Q: What is the target?

A: It is a Rhizobiaceae response regulator with CheY-like receiver, AAA-type ATPase and DNA-binding domains. The sequence used may cover just one domain.

Q: Here is the target sequence: MLTNVTRRRLATEAMNQRVMIVEDEFLIALDVAETIEAMGLKVAGFANARKHALALAAYADIALVDVNLSDGRTGPEIGRELAEQYGITVVFMTGNPDDVEAGVKGSLGVLTKPVMPDVVEKTIDYAVANRLGGMAIVPRELKVFPQNH

And here is the starting design, a 94-residue minibinder: MGKNKLRIKVKEKYLLMFLENNGVEVKNKKEQGIAMFEFIFSELPEDEKKKVDKDGIEIELEIDDGFAYLTLYMDKIQYIILVKLLKKYRQKFR

Predicted starting complex, target first:
Amino acid sequence: MLTNVTRRRLATEAMNQRVMIVEDEFLIALDVAETIEAMGLKVAGFANARKHALALAAYADIALVDVNLSDGRTGPEIGRELAEQYGITVVFMTGNPDDVEAGVKGSLGVLTKPVMPDVVEKTIDYAVANRLGGMAIVPRELKVFPQNH
Amino acid sequence: MGKNKLRIKVKEKYLLMFLENNGVEVKNKKEQGIAMFEFIFSELPEDEKKKVDKDGIEIELEIDDGFAYLTLYMDKIQYIILVKLLKKYRQKFR
Repeated sequence: MLTNVTRRRLATEAMNQRVMIVEDEFLIALDVAETIEAMGLKVAGFANARKHALALAAYADIALVDVNLSDGRTGPEIGRELAEQYGITVVFMTGNPDDVEAGVKGSLGVLTKPVMPDVVEKTIDYAVANRLGGMAIVPRELKVFPQNH
Repeated sequence: MGKNKLRIKVKEKYLLMFLENNGVEVKNKKEQGIAMFEFIFSELPEDEKKKVDKDGIEIELEIDDGFAYLTLYMDKIQYIILVKLLKKYRQKFR
């Protein structure tokens, strides 16, 4: 049974969640950042390569990771590293969902591009609930990986 | 007076993060505006970019209250082309 104090604390923790955006395309990254900020959450920063993502890892709770970056298909390994080594909740974004069929341990799932703002919002809500032990609807557009059961 | 304009608003800190991540050094606001335009333009399909006369576009960047305002000035023909390209791109990657 949740008290008013407990409910207020969980809402405060949800608003303090910080999202890293691993994406090299300027307009896509900006659209995602605006959605996150409109939700009242924080943008931890932008990364376009492994080095930048790791530099932000200590400041992020959730990461949206594009599978294909300017230096190749490095997103899956970046996402694995963020999840396994830093406890970050990772969601992939890809134009080709087959790119992540092998799955990434510790990642939440994958969205197929183009990702609309309402889908970003629903996915982040689910990721926050997953981290804090709450409940949220799993978006239809999110392919959830099996190890998150 | 006869030029059309298109304005794009971005948080300055996000523009600065992209500049840093891409190793782009800028000396002033004009160069910062050119860099911002190049980030946007580079995302357009190569075949479609050939329709745009970049030399005919004047670029102005203003920073106000933590936002970067990129203003592009062009003739009517270039304006129609660029707006159509940006709308088509946004629908695909929104």

Where do they meet?

A: The site includes a hydrophobic stretch of target helix carrying Phe26, Leu27 and Leu30, bordered by acidic Glu25, Asp31, Glu34 and Glu37, and a target loop around Phe46. All structures and binding outcomes here come from computational prediction, not measurement.

Q: Round one makes the changes K11L, M36L and R94I in the binder. What happens?

A: The variant is predicted to bind much more weakly, so the start remains the working design. Originally, Lys11 forms a salt bridge with target Glu37, Met36 touches target Phe26, and Arg94 lies against target Met116 and Pro117. The variant cannot be placed reliably, leaving it unclear which contacts suffer.

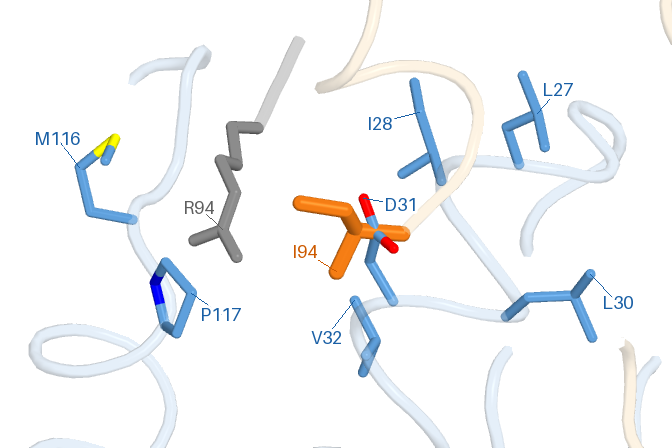
R94I overlaid on the earlier pose near target Met116 and Pro117, with the old side chain gray, the new one orange and target residues blue. Each close-up shows one of several predicted models, with close polar atoms joined by dashes; only those that persist from model to model count as bonds in the text.

Q: What about N21I, F39L and E43A?

A: This trio is predicted to bind more tightly and becomes the working design. Ile21 gives up asparagine's hydrogen bond to the target Phe46 backbone but rests against target Phe46, Ala47, Asn48 and His52. Leu39 still meets target Phe26. Ala43 loses glutamate's hydrogen bonds, yet removes a negative charge beside target Glu25. Broader packing and less repulsion are both plausible reasons, though neither is isolated.

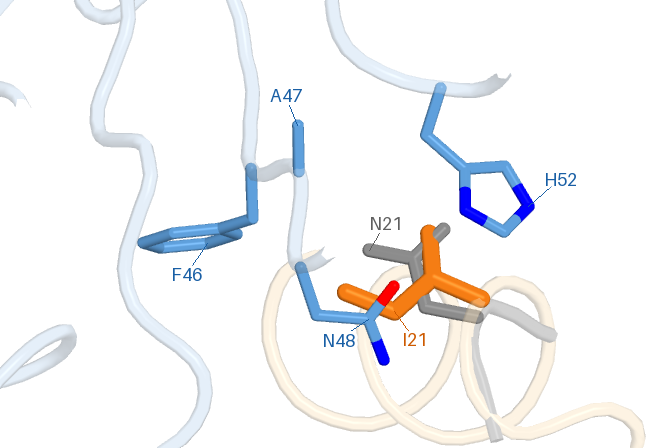
N21I beside target Phe46, Ala47, Asn48 and His52.

Q: And A43S alone?

A: Tighter binding is predicted, and the serine is kept. Alanine has no lasting contact, whereas Ser43 touches target Leu27 and hydrogen-bonds to the backbone of target Phe26 and Leu27. Backbone groups at the start of a helix often lack partners, and serine probably supplies one without glutamate's charge.

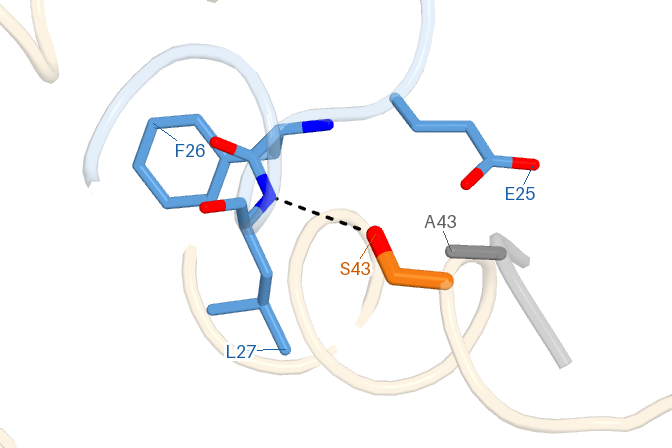
A43S beside target Glu25, Phe26 and Leu27.

Q: How do V10M, Y14H and F93L fare?

A: They are predicted to bind far more weakly and are dropped. His14 retains tyrosine's hydrogen bond to target Glu37 but no longer reaches target Ala33 or Val43. Met10 adds contact with target Phe26, and Leu93 a backbone hydrogen bond with target Val115. The smaller ring at 14 may cost more than those additions return, although any of the three could contribute.

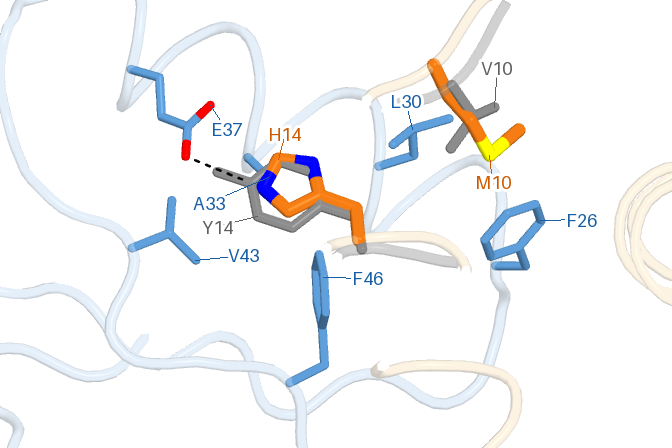
Y14H and V10M among target Phe26, Leu30, Ala33, Glu37, Val43 and Phe46.

Q: What comes of L39F, Y89I and R94M?

A: Predicted binding is about the same, so the working design stands. Phe39 meets target Phe26 as leucine does. Ile89 keeps target Leu27 but loses tyrosine's packing and hydrogen bond with target Ile28, while residue 94 shifts from target Met116 to Asp31. These changes may each be tolerated, or their effects may cancel.

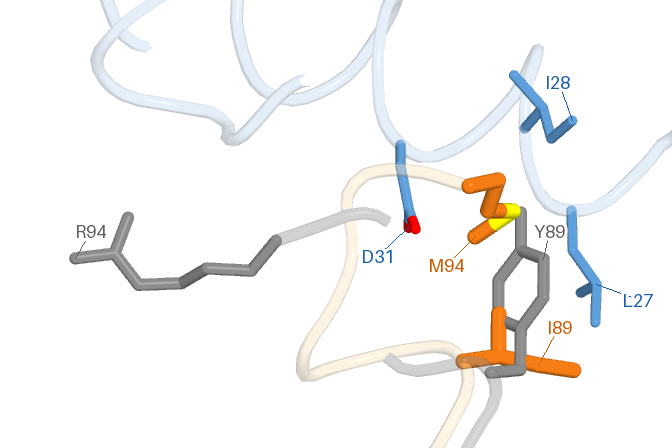
R94M and Y89I near target Leu27, Ile28 and Asp31, with the old binder overlaid on the new pose.

Q: Round six tries K11R, F18W and F93I. What is the result?

A: The variant is expected to bind more weakly and is set aside. Arg11 moves the salt bridge from target Glu37 to Glu34. Trp18 touches the same target residues as phenylalanine, including Phe26, Ala29 and Phe46, and Ile93 keeps target Ile28 and Asp31. Tryptophan might crowd a space already filled, but the contacts do not single out a cause.

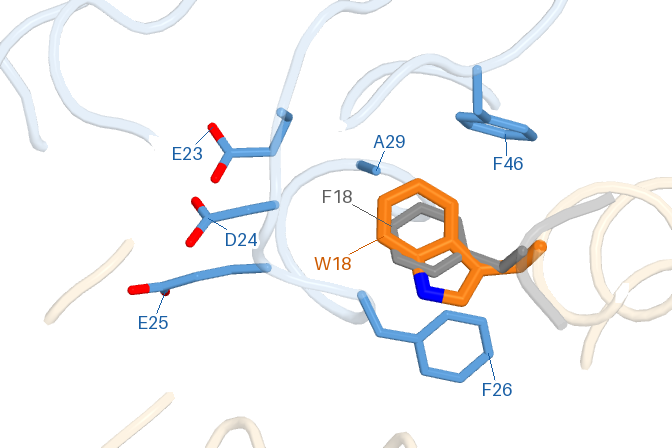
F18W among target Asp24, Glu25, Phe26, Ala29 and Phe46.

Q: What about Y14W, K29N and R94T?

A: Together they are predicted to bind more tightly, and all three carry forward. Trp14 loses the hydrogen bond to target Glu37 but preserves tyrosine's packing and extends it to target Glu34. Neither Asn29 nor Thr94 holds a stable contact, while binder Lys92 gains a salt bridge with target Asp31. Taken with the histidine result, this suggests that ring area at 14 matters more than the hydrogen bond.

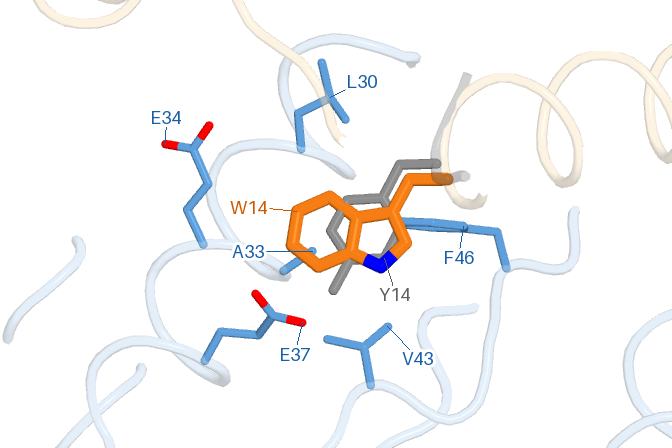
Y14W against target Leu30, Ala33, Glu34, Glu37, Val43 and Phe46.

Q: And L15F, M17Q and V26P?

A: Modelled binding is essentially unchanged, and the set is not adopted. Phe15 only grazes target Phe26, which leucine rests against, so the extra bulk adds no packing there. Gln17 meets target Phe46 as methionine does, and binder position 26 stays out of the interface.

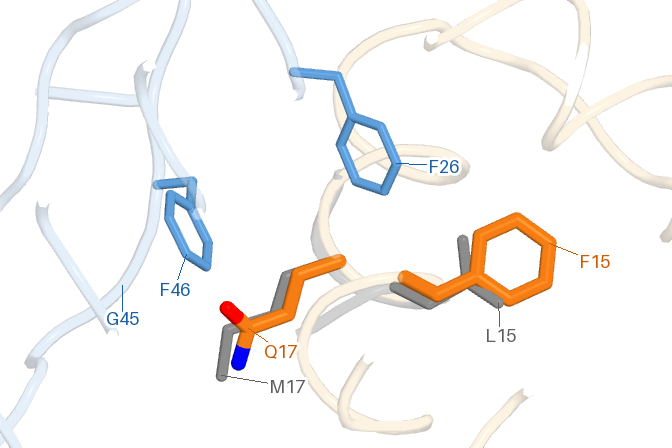
M17Q and L15F near target Phe26, Gly45 and Phe46.

Q: What do I8N, L39S and K92W do?

A: Much weaker binding is predicted, so the working design stays. In it, Ile8 brushes target Leu27, Leu39 sits against target Phe26, and Lys92 pairs with target Asp31 and Glu34. No dependable arrangement emerges for the variant. Tryptophan cannot form those salt bridges, and making two hydrophobic positions polar could disturb the fold as well as the interface.

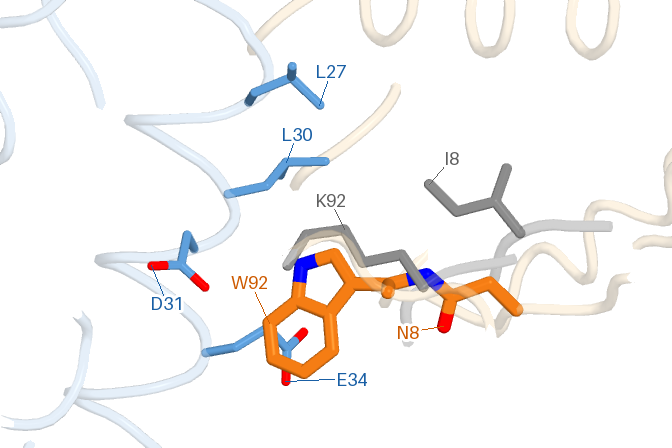
K92W and I8N near target Leu27, Leu30, Asp31 and Glu34.

Q: Round ten brings I21N, K30E and S43E. How does it go?

A: It is predicted to bind far more weakly and is discarded. Asn21 regains its hydrogen bond to target Phe46 but gives up most of isoleucine's packing. Glu43 hydrogen-bonds to the target backbone, again placing its charge near target Glu25. Binder Glu30 makes no persistent contact. This echoes round two and suggests that extra hydrogen bonds do not repay lost packing and charge repulsion here.

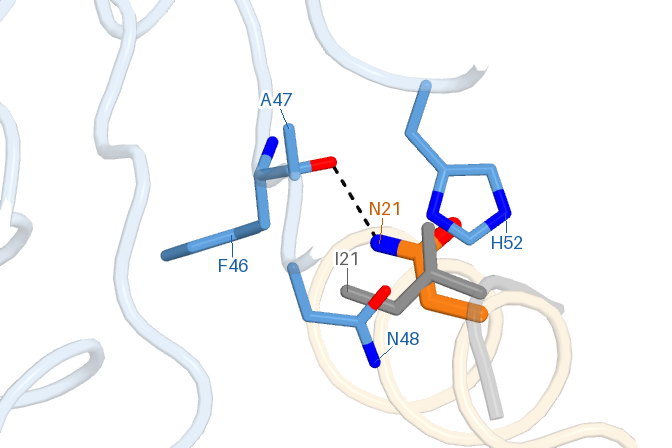
I21N beside target Phe46, Ala47, Asn48 and His52.

Q: What happens with K11L, E20L and K92Y?

A: The prediction is weaker binding, and none is kept. Leu11 loses the salt bridge to target Glu37. Tyr92 exchanges bridges to target Asp31 and Glu34 for hydrogen bonds to the target backbone, and Leu20 stays off the interface. Removing two positive charges from beside an acidic surface may be the cost, even though binder Lys13 picks up target Glu37.

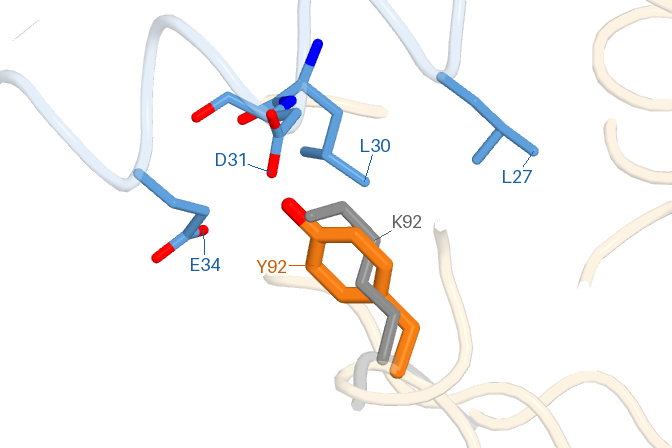
K92Y near target Leu27, Leu30, Asp31 and Glu34.

Q: And M36L by itself?

A: It is predicted to bind more weakly, so methionine stays. Leu36 still touches target Phe26, but other contacts lapse, including binder Leu15 with target Phe26 and binder Phe18 with target Glu25. Flexible, unbranched methionine may fit where a branched side chain displaces its neighbours.

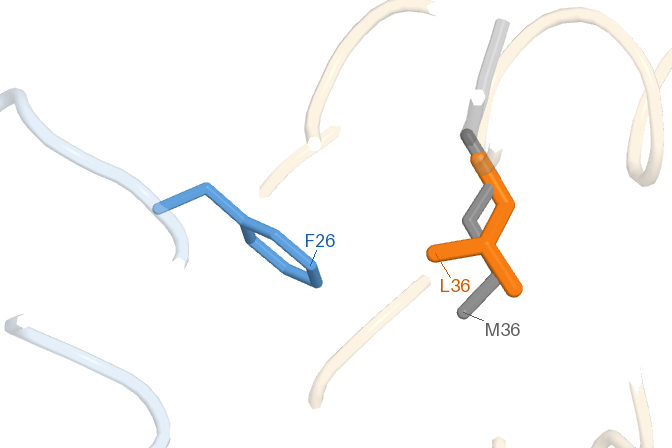
M36L beside target Phe26.

Q: How about E20D, I21T and K92Y?

A: Weaker binding is expected, leaving the working design as it is. Thr21 hydrogen-bonds to the target Phe46 backbone but loses isoleucine's contact with target Asn48. Tyr92 again forfeits lysine's salt bridges, and Asp20 does not engage the target. Either loss could explain the outcome.

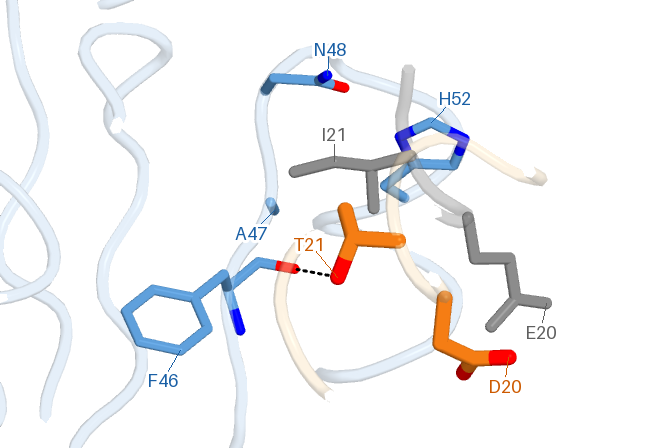
I21T and E20D near target Phe46, Ala47, Asn48 and His52.

Q: What does L39K do alone?

A: This variant is predicted to bind much more weakly and is dropped. Lys39 still reaches target Phe26, but binder Trp14 loses target Val43 and binder Phe18 loses target Asp24. The likely penalty is a charge placed within the hydrophobic group surrounding target Phe26.

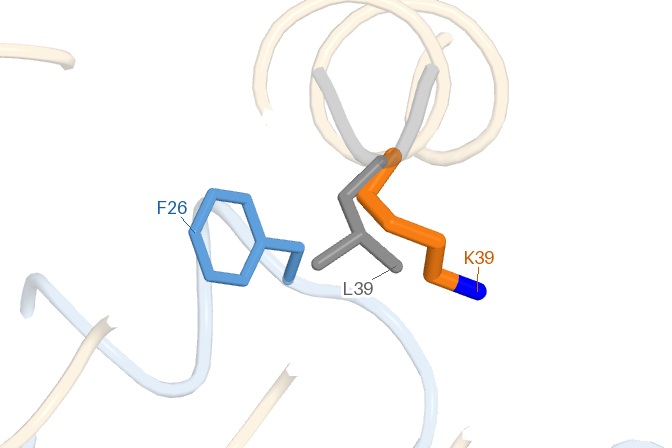
L39K beside target Phe26.

Q: And L15N, M17I and L86F?

A: Far weaker binding is predicted, and these are not carried forward. In the working design, Leu15 touches target Phe26, Met17 touches target Phe46, and Leu86 skims target Leu27. The variant's placement is too uncertain to read new contacts from. A polar residue at 15 or added bulk at 86 could upset packing, but that is conjecture.

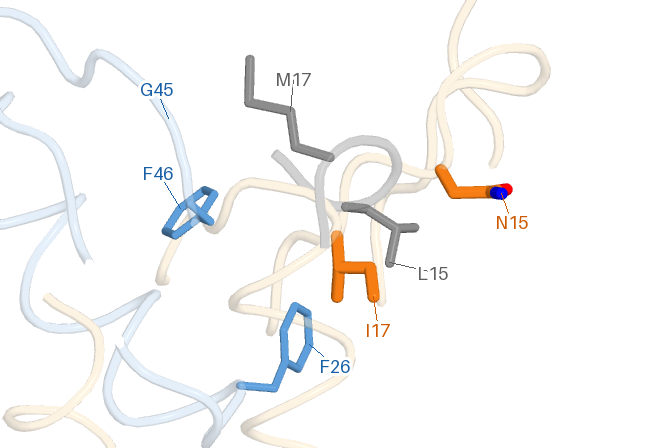
M17I and L15N overlaid on the earlier pose near target Phe26, Gly45 and Phe46.

Q: Round sixteen is L39V. What follows?

A: Valine is predicted to bind much more weakly, so leucine remains. Val39 keeps contact with target Phe26, while binder Trp14 loses target Val43 and binder Tyr89 shifts from target Asp31 to Ile28. Being hydrophobic is apparently not enough, and the position seems to need the reach of leucine or phenylalanine.

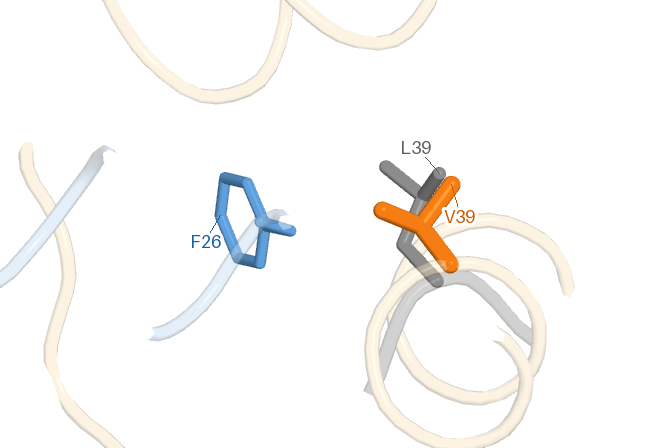
L39V beside target Phe26.

Q: What about M17Q, Q78S and Q91I?

A: This set is predicted to bind more tightly and becomes the working design. Ile91 settles against target Leu27 and Leu30, where glutamine has no lasting contact, and binder Leu85 also reaches target Leu27. Gln17 keeps target Phe46, and Ser78 lies outside the interface. The added hydrophobic packing is a plausible cause, though not isolated. Binder Lys92 loses its salt bridges, so they appear dispensable in this setting.

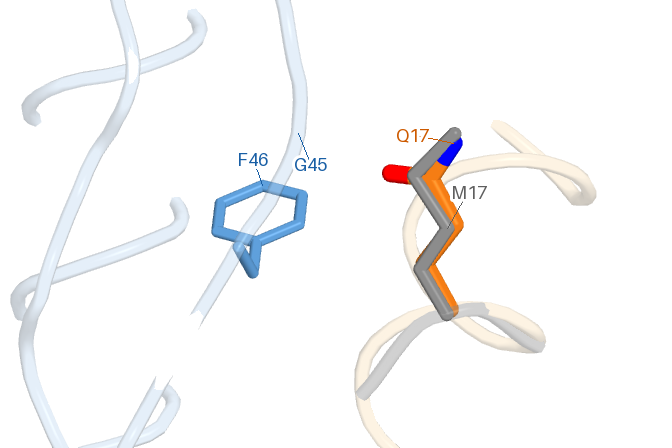
M17Q beside target Gly45 and Phe46.

Q: And Q17V, I21L and M36I?

A: They are predicted to bind far more weakly and are not kept. Val17 still touches target Phe46, Leu21 meets the same target residues as isoleucine, and Ile36 still touches target Phe26. The contacts do not explain the drop, although a poor fit for branching at 36 would agree with M36L.

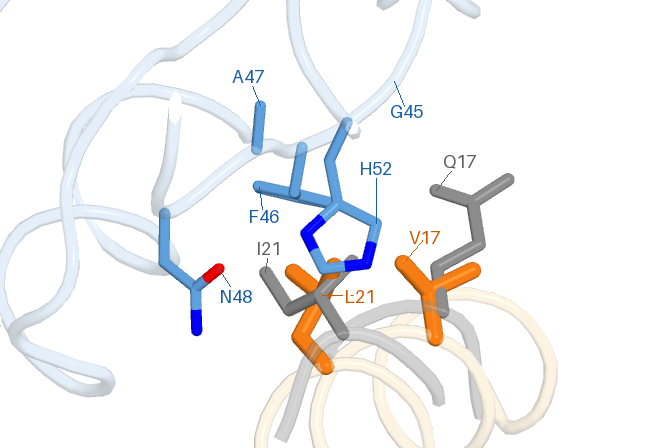
I21L and Q17V near target Gly45, Phe46, Ala47, Asn48 and His52.

Q: Which design is best overall?

A: The one from round seventeen, which is predicted to bind much more tightly than the start, with a confidently modelled interface. Relative to the start, it carries Y14W, M17Q, N21I, K29N, F39L, E43S, Q78S, Q91I and R94T.

Its sequence is: MGKNKLRIKVKEKWLLQFLEINGVEVKNNKEQGIAMFELIFSSLPEDEKKKVDKDGIEIELEIDDGFAYLTLYMDKISYIILVKLLKKYRIKFT

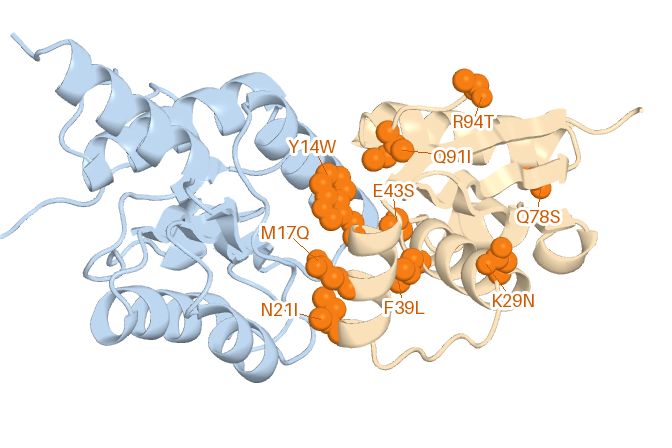
The whole final complex, with the target pale blue, the binder pale orange and side chains that differ from the start as orange spheres.

Q: What does this target want from a binder?

A: The predictions favor a closely fitted hydrophobic enclosure for target Phe26, built from binder Leu15, Phe18, Met36, Leu39 and Ile40. Single changes give the firmest evidence: methionine over leucine at 36, leucine over valine or lysine at 39, and serine over alanine at nearby 43. That serine's hydrogen bonds do not persist in the final model, though its contact with target Leu27 does.

Grouped changes, with less certainty, favor a large aromatic at binder position 14 spanning target Ala33 to Phe46, isoleucine at 21 against the target loop, and isoleucine at 91 over target Leu27 and Leu30. Binder Lys11 supplies a complementary charge for target Glu37.

The predictions argue against an acidic residue at 43 beside target Glu25, a smaller ring at 14, and polar or shortened side chains in the enclosure around target Phe26. They also tend to disfavor giving up close hydrophobic packing for an extra hydrogen bond.